# Mutating a nanobody against a bacterial nitrogen fixation protein

Target, a bacterial nitrogen fixation protein: MKVAFATKSLDKIDDHFGHAKTMAIYEVDETGYKFIEYRHFEDIPDEEYDKIAYKVEGIKDCTIVYVIAIGATAAARIVKARIHPVKVNEPTPIEEMLEKLVDTLNTNPPPWLRKALTDSKEKI

Starting nanobody, numbered sequentially along its chain: QLQLVESGGGLVQAGGSLRLSCTASGSALYMGWFRQGPGKEREFVAYIRVGDGDTYYADSVKGRFTISRDNAKNTLYLQMNSLKSEDTAVYYCAADAPFSSLEYVWGKGTRVTVSS

Backbone model:
Amino acid sequence: MKVAFATKSLDKIDDHFGHAKTMAIYEVDETGYKFIEYRHFEDIPDEEYDKIAYKVEGIKDCTIVYVIAIGATAAARIVKARIHPVKVNEPTPIEEMLEKLVDTLNTNPPPWLRKALTDSKEKI
Amino acid sequence: QLQLVESGGGLVQAGGSLRLSCTASGSALYMGWFRQGPGKEREFVAYIRVGDGDTYYADSVKGRFTISRDNAKNTLYLQMNSLKSEDTAVYYCAADAPFSSLEYVWGKGTRVTVSS
Repeated sequence: MKVAFATKSLDKIDDHFGHAKTMAIYEVDETGYKFIEYRHFEDIPDEEYDKIAYKVEGIKDCTIVYVIAIGATAAARIVKARIHPVKVNEPTPIEEMLEKLVDTLNTNPPPWLRKALTDSKEKI
Repeated sequence: QLQLVESGGGLVQAGGSLRLSCTASGSALYMGWFRQGPGKEREFVAYIRVGDGDTYYADSVKGRFTISRDNAKNTLYLQMNSLKSEDTAVYYCAADAPFSSLEYVWGKGTRVTVSS
């Protein structure tokens, strides 16, 4: 399954969803994780509403998005797109969070996360 | 933080019906039911996605159990029909709170006993 990280530093979860110009994308399963790409989001000249929709569309293939902060409007949009937002309390290394996620997948993941992982394997 | 309170457990004869309730003190993305039978590990029963009402059931309860939610009362229900002795367990409400972690918050549980 794919997961997204809002990042300024490229190695930490340290950016706000609404302001993030870069998302780091990883593929994750119970065996480990693999870097896929950085996705870049340019400022759109139109209103703020279109910017949120544009960014959500750019990560619609992801199961989880990790951020340091997120506004209520963006959060509602992400949840409606069936993406699970996770907020960290402080800048956190991306690889540290990936290791915790892999451990969760191997121990006792929530049923919705287990289903998401199983569904991603059946598309191989 | 988020607190979950179950009710509606009791003694029921095989083939009977029972409805469990769980009141939540806050917001959740997913709510669900788990159960733990005597000498067994806790197992998944059903979940509901709060935003759109999408549901998922364990195979052992499909067609017999129905999960539902009253958004206005912030209350989760489990309607259990055609009960069997193997349904005897402590039933736990669980919720996956937004923005905090991928861990569940658990209720204290409510006991269901199905007699033959």

All structures and binding effects here are computed, not measured.

## Trial 1

The binder's Tyr104 rests on target Pro110 and Pro111. Is mutating tyrosine 104 to arginine worthwhile if the goal is tighter binding?

No, predicted binding is far worse, and no reliable pose emerges. A charged side chain probably suits these nonpolar proline rings poorly.

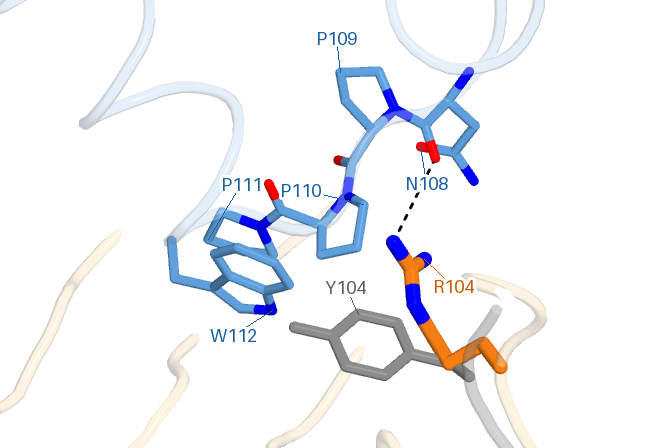
Tyrosine 104 (gray) to arginine (orange), with target residues in blue, including Pro110, Pro111 and Trp112. Only one of the repeated predictions is pictured each time, with dashes for its possible hydrogen bonds; the discussion ignores those that don't recur across predictions.

## Trial 2

The binder's Ser100 makes no lasting contact with the target. Is serine 100 to glutamate harmful or helpful to the complex?

It is predicted to be harmful, and the binder's placement becomes uncertain. With no steady contact to lose, the cause is unclear.

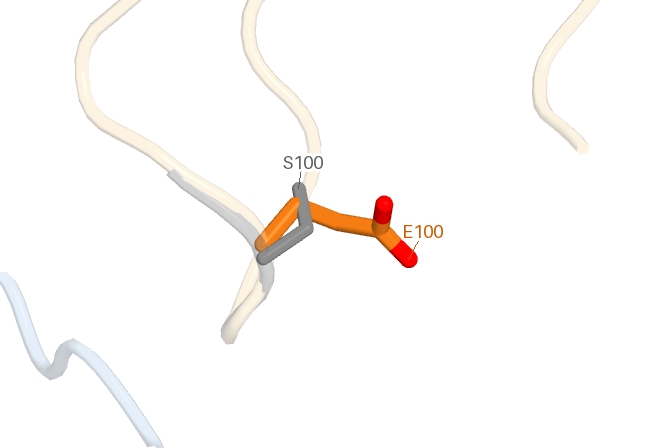
Serine 100 to glutamate, with no target residue close enough to draw.

## Trial 3

The binder's Leu29 lies against target Val79 and His84. Does leucine 29 to histidine make the binder less effective?

Yes, it is predicted to be far less effective, with no convincing bound arrangement. The polar imidazole may be a poor partner for target Val79.

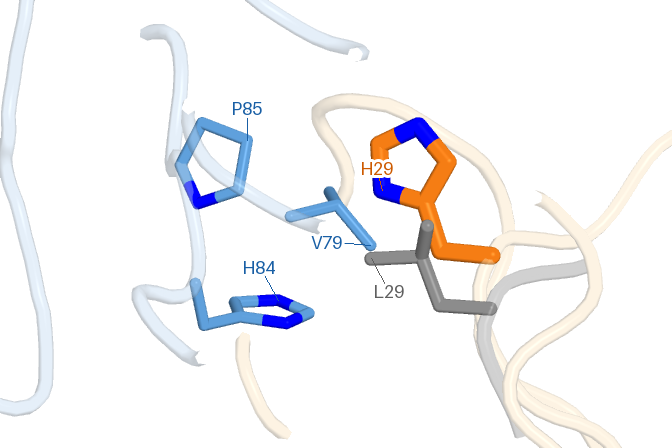
Leucine 29 to histidine, near target Val79, His84 and Pro85.

## Trial 4

The binder's Phe99 covers target Ile70, Ala75 and Pro85. Is the phenylalanine 99 to leucine variant worth synthesizing for tighter binding?

Probably not; predicted binding is about the same, so phenylalanine stays. Leucine keeps target Ile70 and Pro85, loses Ala75 and forms a backbone hydrogen bond with Lys87. An aromatic ring seems dispensable on this nonpolar patch.

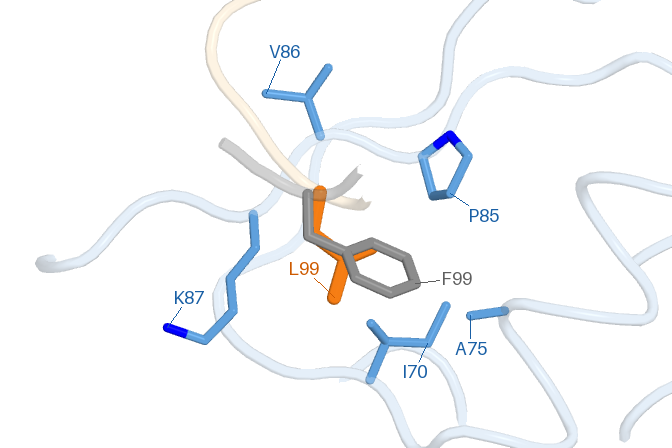
Phenylalanine 99 to leucine, among target Ile70, Ala75, Pro85 and Lys87.

## Trial 5

The binder's Arg49 touches target Val79 and Arg82 and hydrogen bonds to the Val79 backbone, while its Tyr104 meets target Pro110 and Pro111. Do arginine 49 to glycine and tyrosine 104 to proline together harm or help the complex?

They harm it greatly in the prediction, leaving no dependable pose. Lost side-chain contacts or altered backbone flexibility could be responsible, but neither mutation can be singled out.

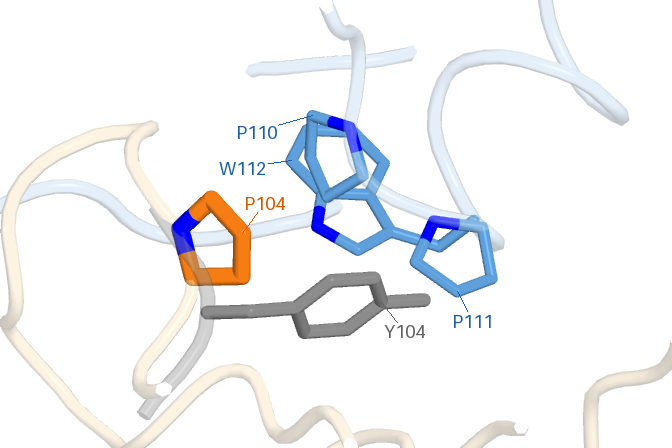
Tyrosine 104 to proline, beside target Pro110, Pro111 and Trp112.

## Trial 6

Given that the binder's Leu29 touches target Val79 and His84, does leucine 29 to valine make it less effective?

No, it is predicted to be about equally effective, and leucine stays. Valine reaches only target Val79, while binder Phe99 gains a backbone hydrogen bond with target Pro85. A smaller nonpolar side chain appears sufficient.

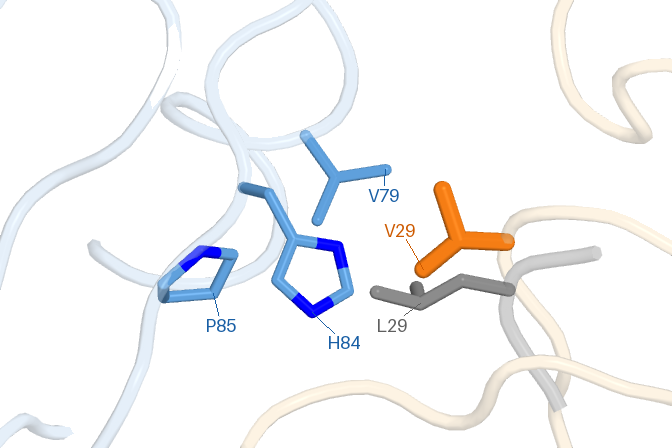
Leucine 29 to valine, near target Val79, His84 and Pro85.

## Trial 7

The binder's Leu29 contacts target Val79 and His84, and its Tyr104 contacts target Pro110 and Pro111. Is leucine 29 to glutamine with tyrosine 104 to phenylalanine worth making for tighter binding?

No, the pair is expected to bind far worse and cannot be placed reliably. Polar glutamine may share histidine's difficulty at position 29, although phenylalanine is not tested alone.

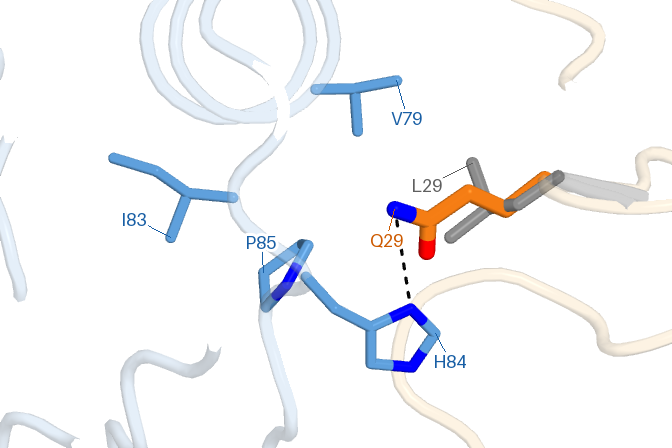
Leucine 29 to glutamine, near target Val79, Ile83, His84 and Pro85.

## Trial 8

The binder's Ser101 only grazes target His84. Is serine 101 to asparagine harmful or helpful?

The prediction is that it helps, so this variant becomes the template, the best design so far, on which further mutations are made. Asn101 brushes target Val86 and Lys87. Its longer polar side chain may fit better, though such faint contacts explain little.

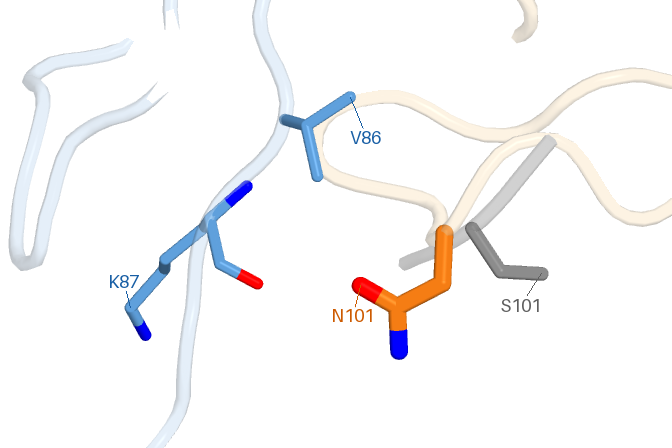
Serine 101 to asparagine, beside target Val86 and Lys87.

## Trial 9

The binder's Ala97 has no consistent target contact. Does alanine 97 to proline render the binder less effective?

No, modelled binding is about equal, and the template is unchanged. Pro97 just skims target His84, apparently adding little to the interface.

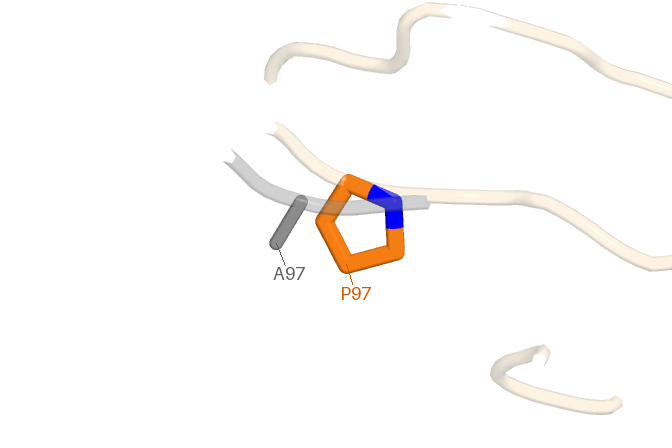
Alanine 97 to proline, with no target residue near enough to show.

## Trial 10

The binder's Tyr30 leans on target Trp112, and its Phe99 now meets target Ile70, Ala75 and Lys87. Is tyrosine 30 to leucine with phenylalanine 99 to tyrosine worth synthesizing for tighter binding?

No, computed binding is far worse, with no trustworthy pose. Losing an aromatic partner for target Trp112 or bringing a hydroxyl to a largely nonpolar patch could each contribute.

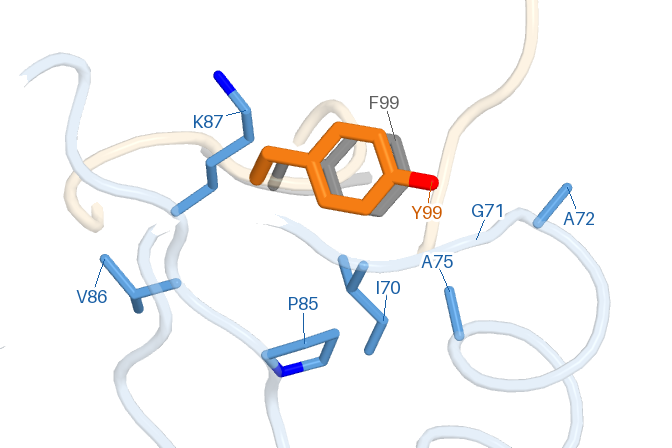
Phenylalanine 99 to tyrosine, among target Ile70, Ala75, Pro85 and Lys87.

## Trial 11

The binder's Arg49 sits against target Arg82 although both are positively charged. Is arginine 49 to alanine harmful or helpful?

It is harmful to predicted binding. Ala49 holds no steady contact, though binder Asp96 now touches target Trp112. Arginine's packing seems to outweigh any charge repulsion.

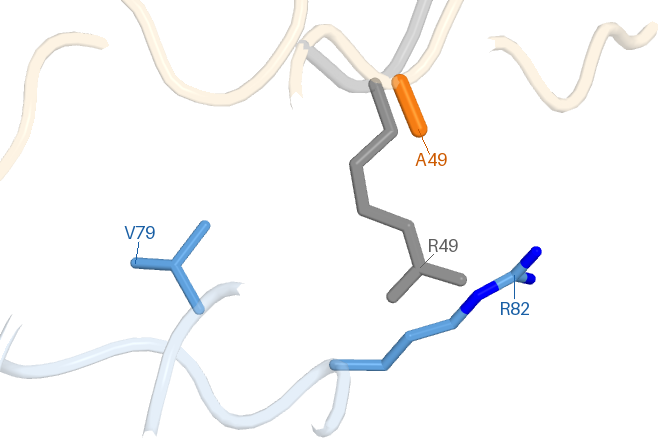
Arginine 49 to alanine, near target Val79 and Arg82.

## Trial 12

The binder's Tyr104 still lies on target Pro110 and Pro111. Does tyrosine 104 to leucine make the binder less effective?

No, it is predicted to be more effective, and Leu104 joins Asn101 in the template. Leucine keeps target Pro110 and trades Pro111 for Trp112, which binder Asp96 also comes to touch. A branched nonpolar side chain may nestle better among these rings.

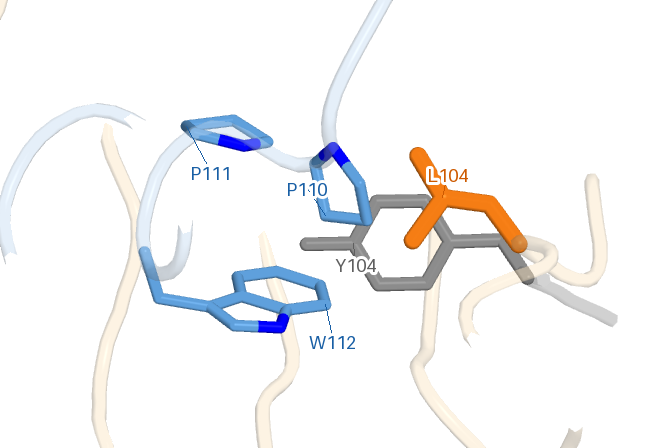
Tyrosine 104 to leucine, beside target Pro110, Pro111 and Trp112.

## Trial 13

The binder's Leu29 touches target Val79 and His84, and its Leu102 touches target His84, Val86 and Pro110. Is leucine 29 to threonine with leucine 102 to isoleucine worth making for tighter binding?

No, predicted binding is far weaker and the pose is unresolved. Added polarity at 29 or different branching at 102 may spoil the packing; this trial cannot separate them.

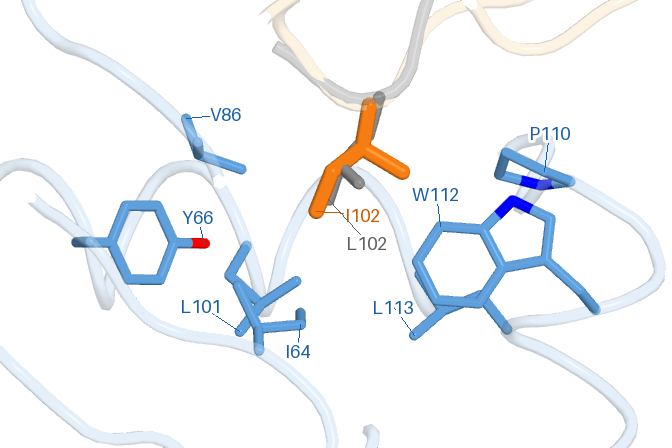
Leucine 102 to isoleucine, among target Ile64, Val86, Pro110 and Trp112.

## Trial 14

The binder's Tyr47 presses against target Pro111 and Trp112. Is tyrosine 47 to isoleucine harmful or helpful?

It is predicted to be very harmful. Ile47 touches the same residues, so the contacts alone do not explain the drop. Perhaps a flat aromatic ring covers them better.

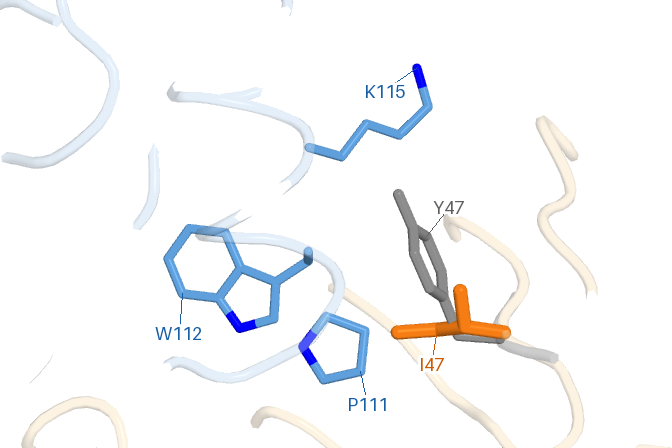
Tyrosine 47 to isoleucine, near target Pro111, Trp112 and Lys115.

## Trial 15

The binder's Arg49 hydrogen bonds to the backbone of target Val79 and touches both Val79 and the like-charged Arg82. Does arginine 49 to glutamate render the binder less effective?

Yes, modelled binding is weaker, even though Glu49 forms a salt bridge with target Arg82 and binder Phe99 gains a backbone hydrogen bond with target Pro85. Arginine's reach and hydrogen bonding may matter more than charge pairing, especially as binder Asp52 and Asp54 already offer Arg82 negative partners.

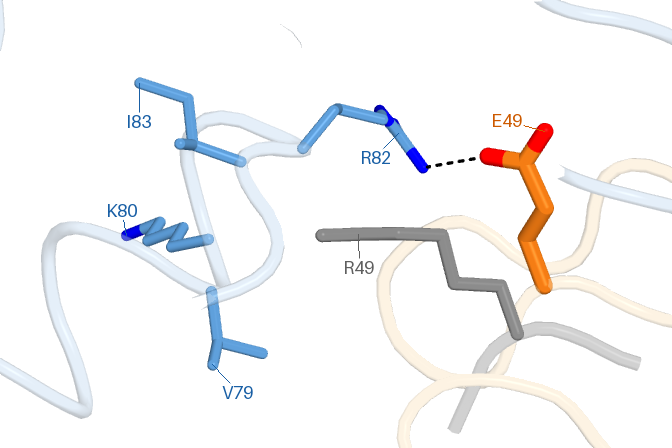
Arginine 49 to glutamate, near target Val79, Lys80, Arg82 and Ile83.

## Trial 16

The binder's Tyr47 meets target Pro111 and Trp112, while its Asp96 hydrogen bonds to target His84 and Trp112 and rests on the latter. Is tyrosine 47 to valine with aspartate 96 to leucine worth synthesizing for tighter binding?

No, it is expected to bind far worse, with no settled pose. Valine may share isoleucine's shortcoming at 47, and leucine's side chain cannot hydrogen bond, but their separate effects are unknown.

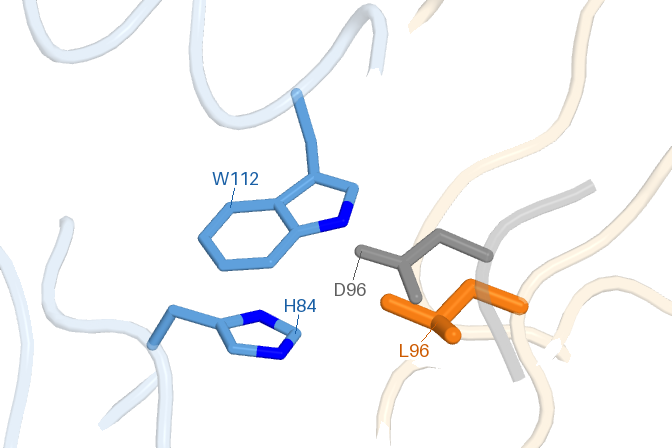
Aspartate 96 to leucine, beside target His84 and Trp112.

## Trial 17

The binder's Leu29 lies on target Val79 and His84, while its Asp96 touches target Trp112 and hydrogen bonds to it and His84. Are leucine 29 to tyrosine and aspartate 96 to threonine together harmful or helpful?

They are predicted to help, and both enter the template. Tyr29 keeps leucine's partners and adds target Pro85. Thr96 retains both interactions with Trp112 but drops the His84 bond. Binder Phe99 gains a backbone hydrogen bond with target Lys87, while binder Leu102 loses target His84 and Val86. Broader packing at 29 or removing a charge beside Trp112 could explain the gain, but neither is isolated.

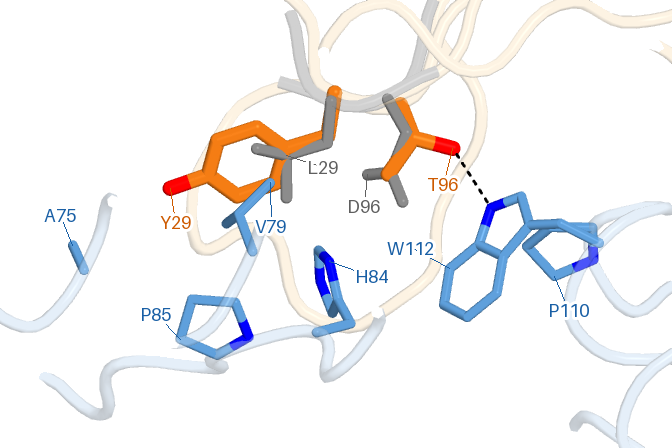
Leucine 29 to tyrosine and aspartate 96 to threonine, among target Val79, His84, Pro85 and Trp112.

## What the target wants from a binder

The best design comes from trial 17 and carries Tyr29, Thr96, Asn101 and Leu104. Its predicted binding is far better than the starting nanobody's, and its interface is modelled with confidence.

Final sequence: QLQLVESGGGLVQAGGSLRLSCTASGSAYYMGWFRQGPGKEREFVAYIRVGDGDTYYADSVKGRFTISRDNAKNTLYLQMNSLKSEDTAVYYCAATAPFSNLELVWGKGTRVTVSS

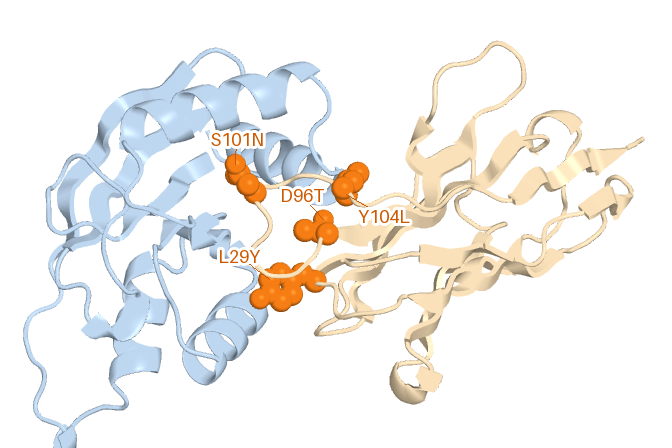
The final complex, with the target pale blue, the binder pale orange and side chains that differ from the start as orange spheres.

The predictions favor aromatic and nonpolar cover for target Pro110, Pro111 and Trp112, supplied by binder Tyr30, Phe34, Phe44, Tyr47, Leu102 and Leu104, with Thr96 adding a hydrogen bond. Single mutations support tyrosine at 47 and leucine at 104 most directly.

Around target Val79 and Pro85, they favor side chains with ample nonpolar surface: leucine or valine at binder position 29, or tyrosine there alongside Thr96, and phenylalanine or leucine at 99. Asparagine is preferred over serine at binder position 101, beside target Val86. Binder Arg49 reaches the target's Val79 backbone, while binder Asp52 and Asp54 pair with target Arg82 and binder Tyr56 rests on target Lys115, though those last three binder positions are untested.

The predictions disfavor histidine at binder position 29, isoleucine at 47, alanine or glutamate at 49, glutamate at 100 and arginine at 104. The poorly ranked double mutations are best avoided as combinations, since their individual parts remain unresolved.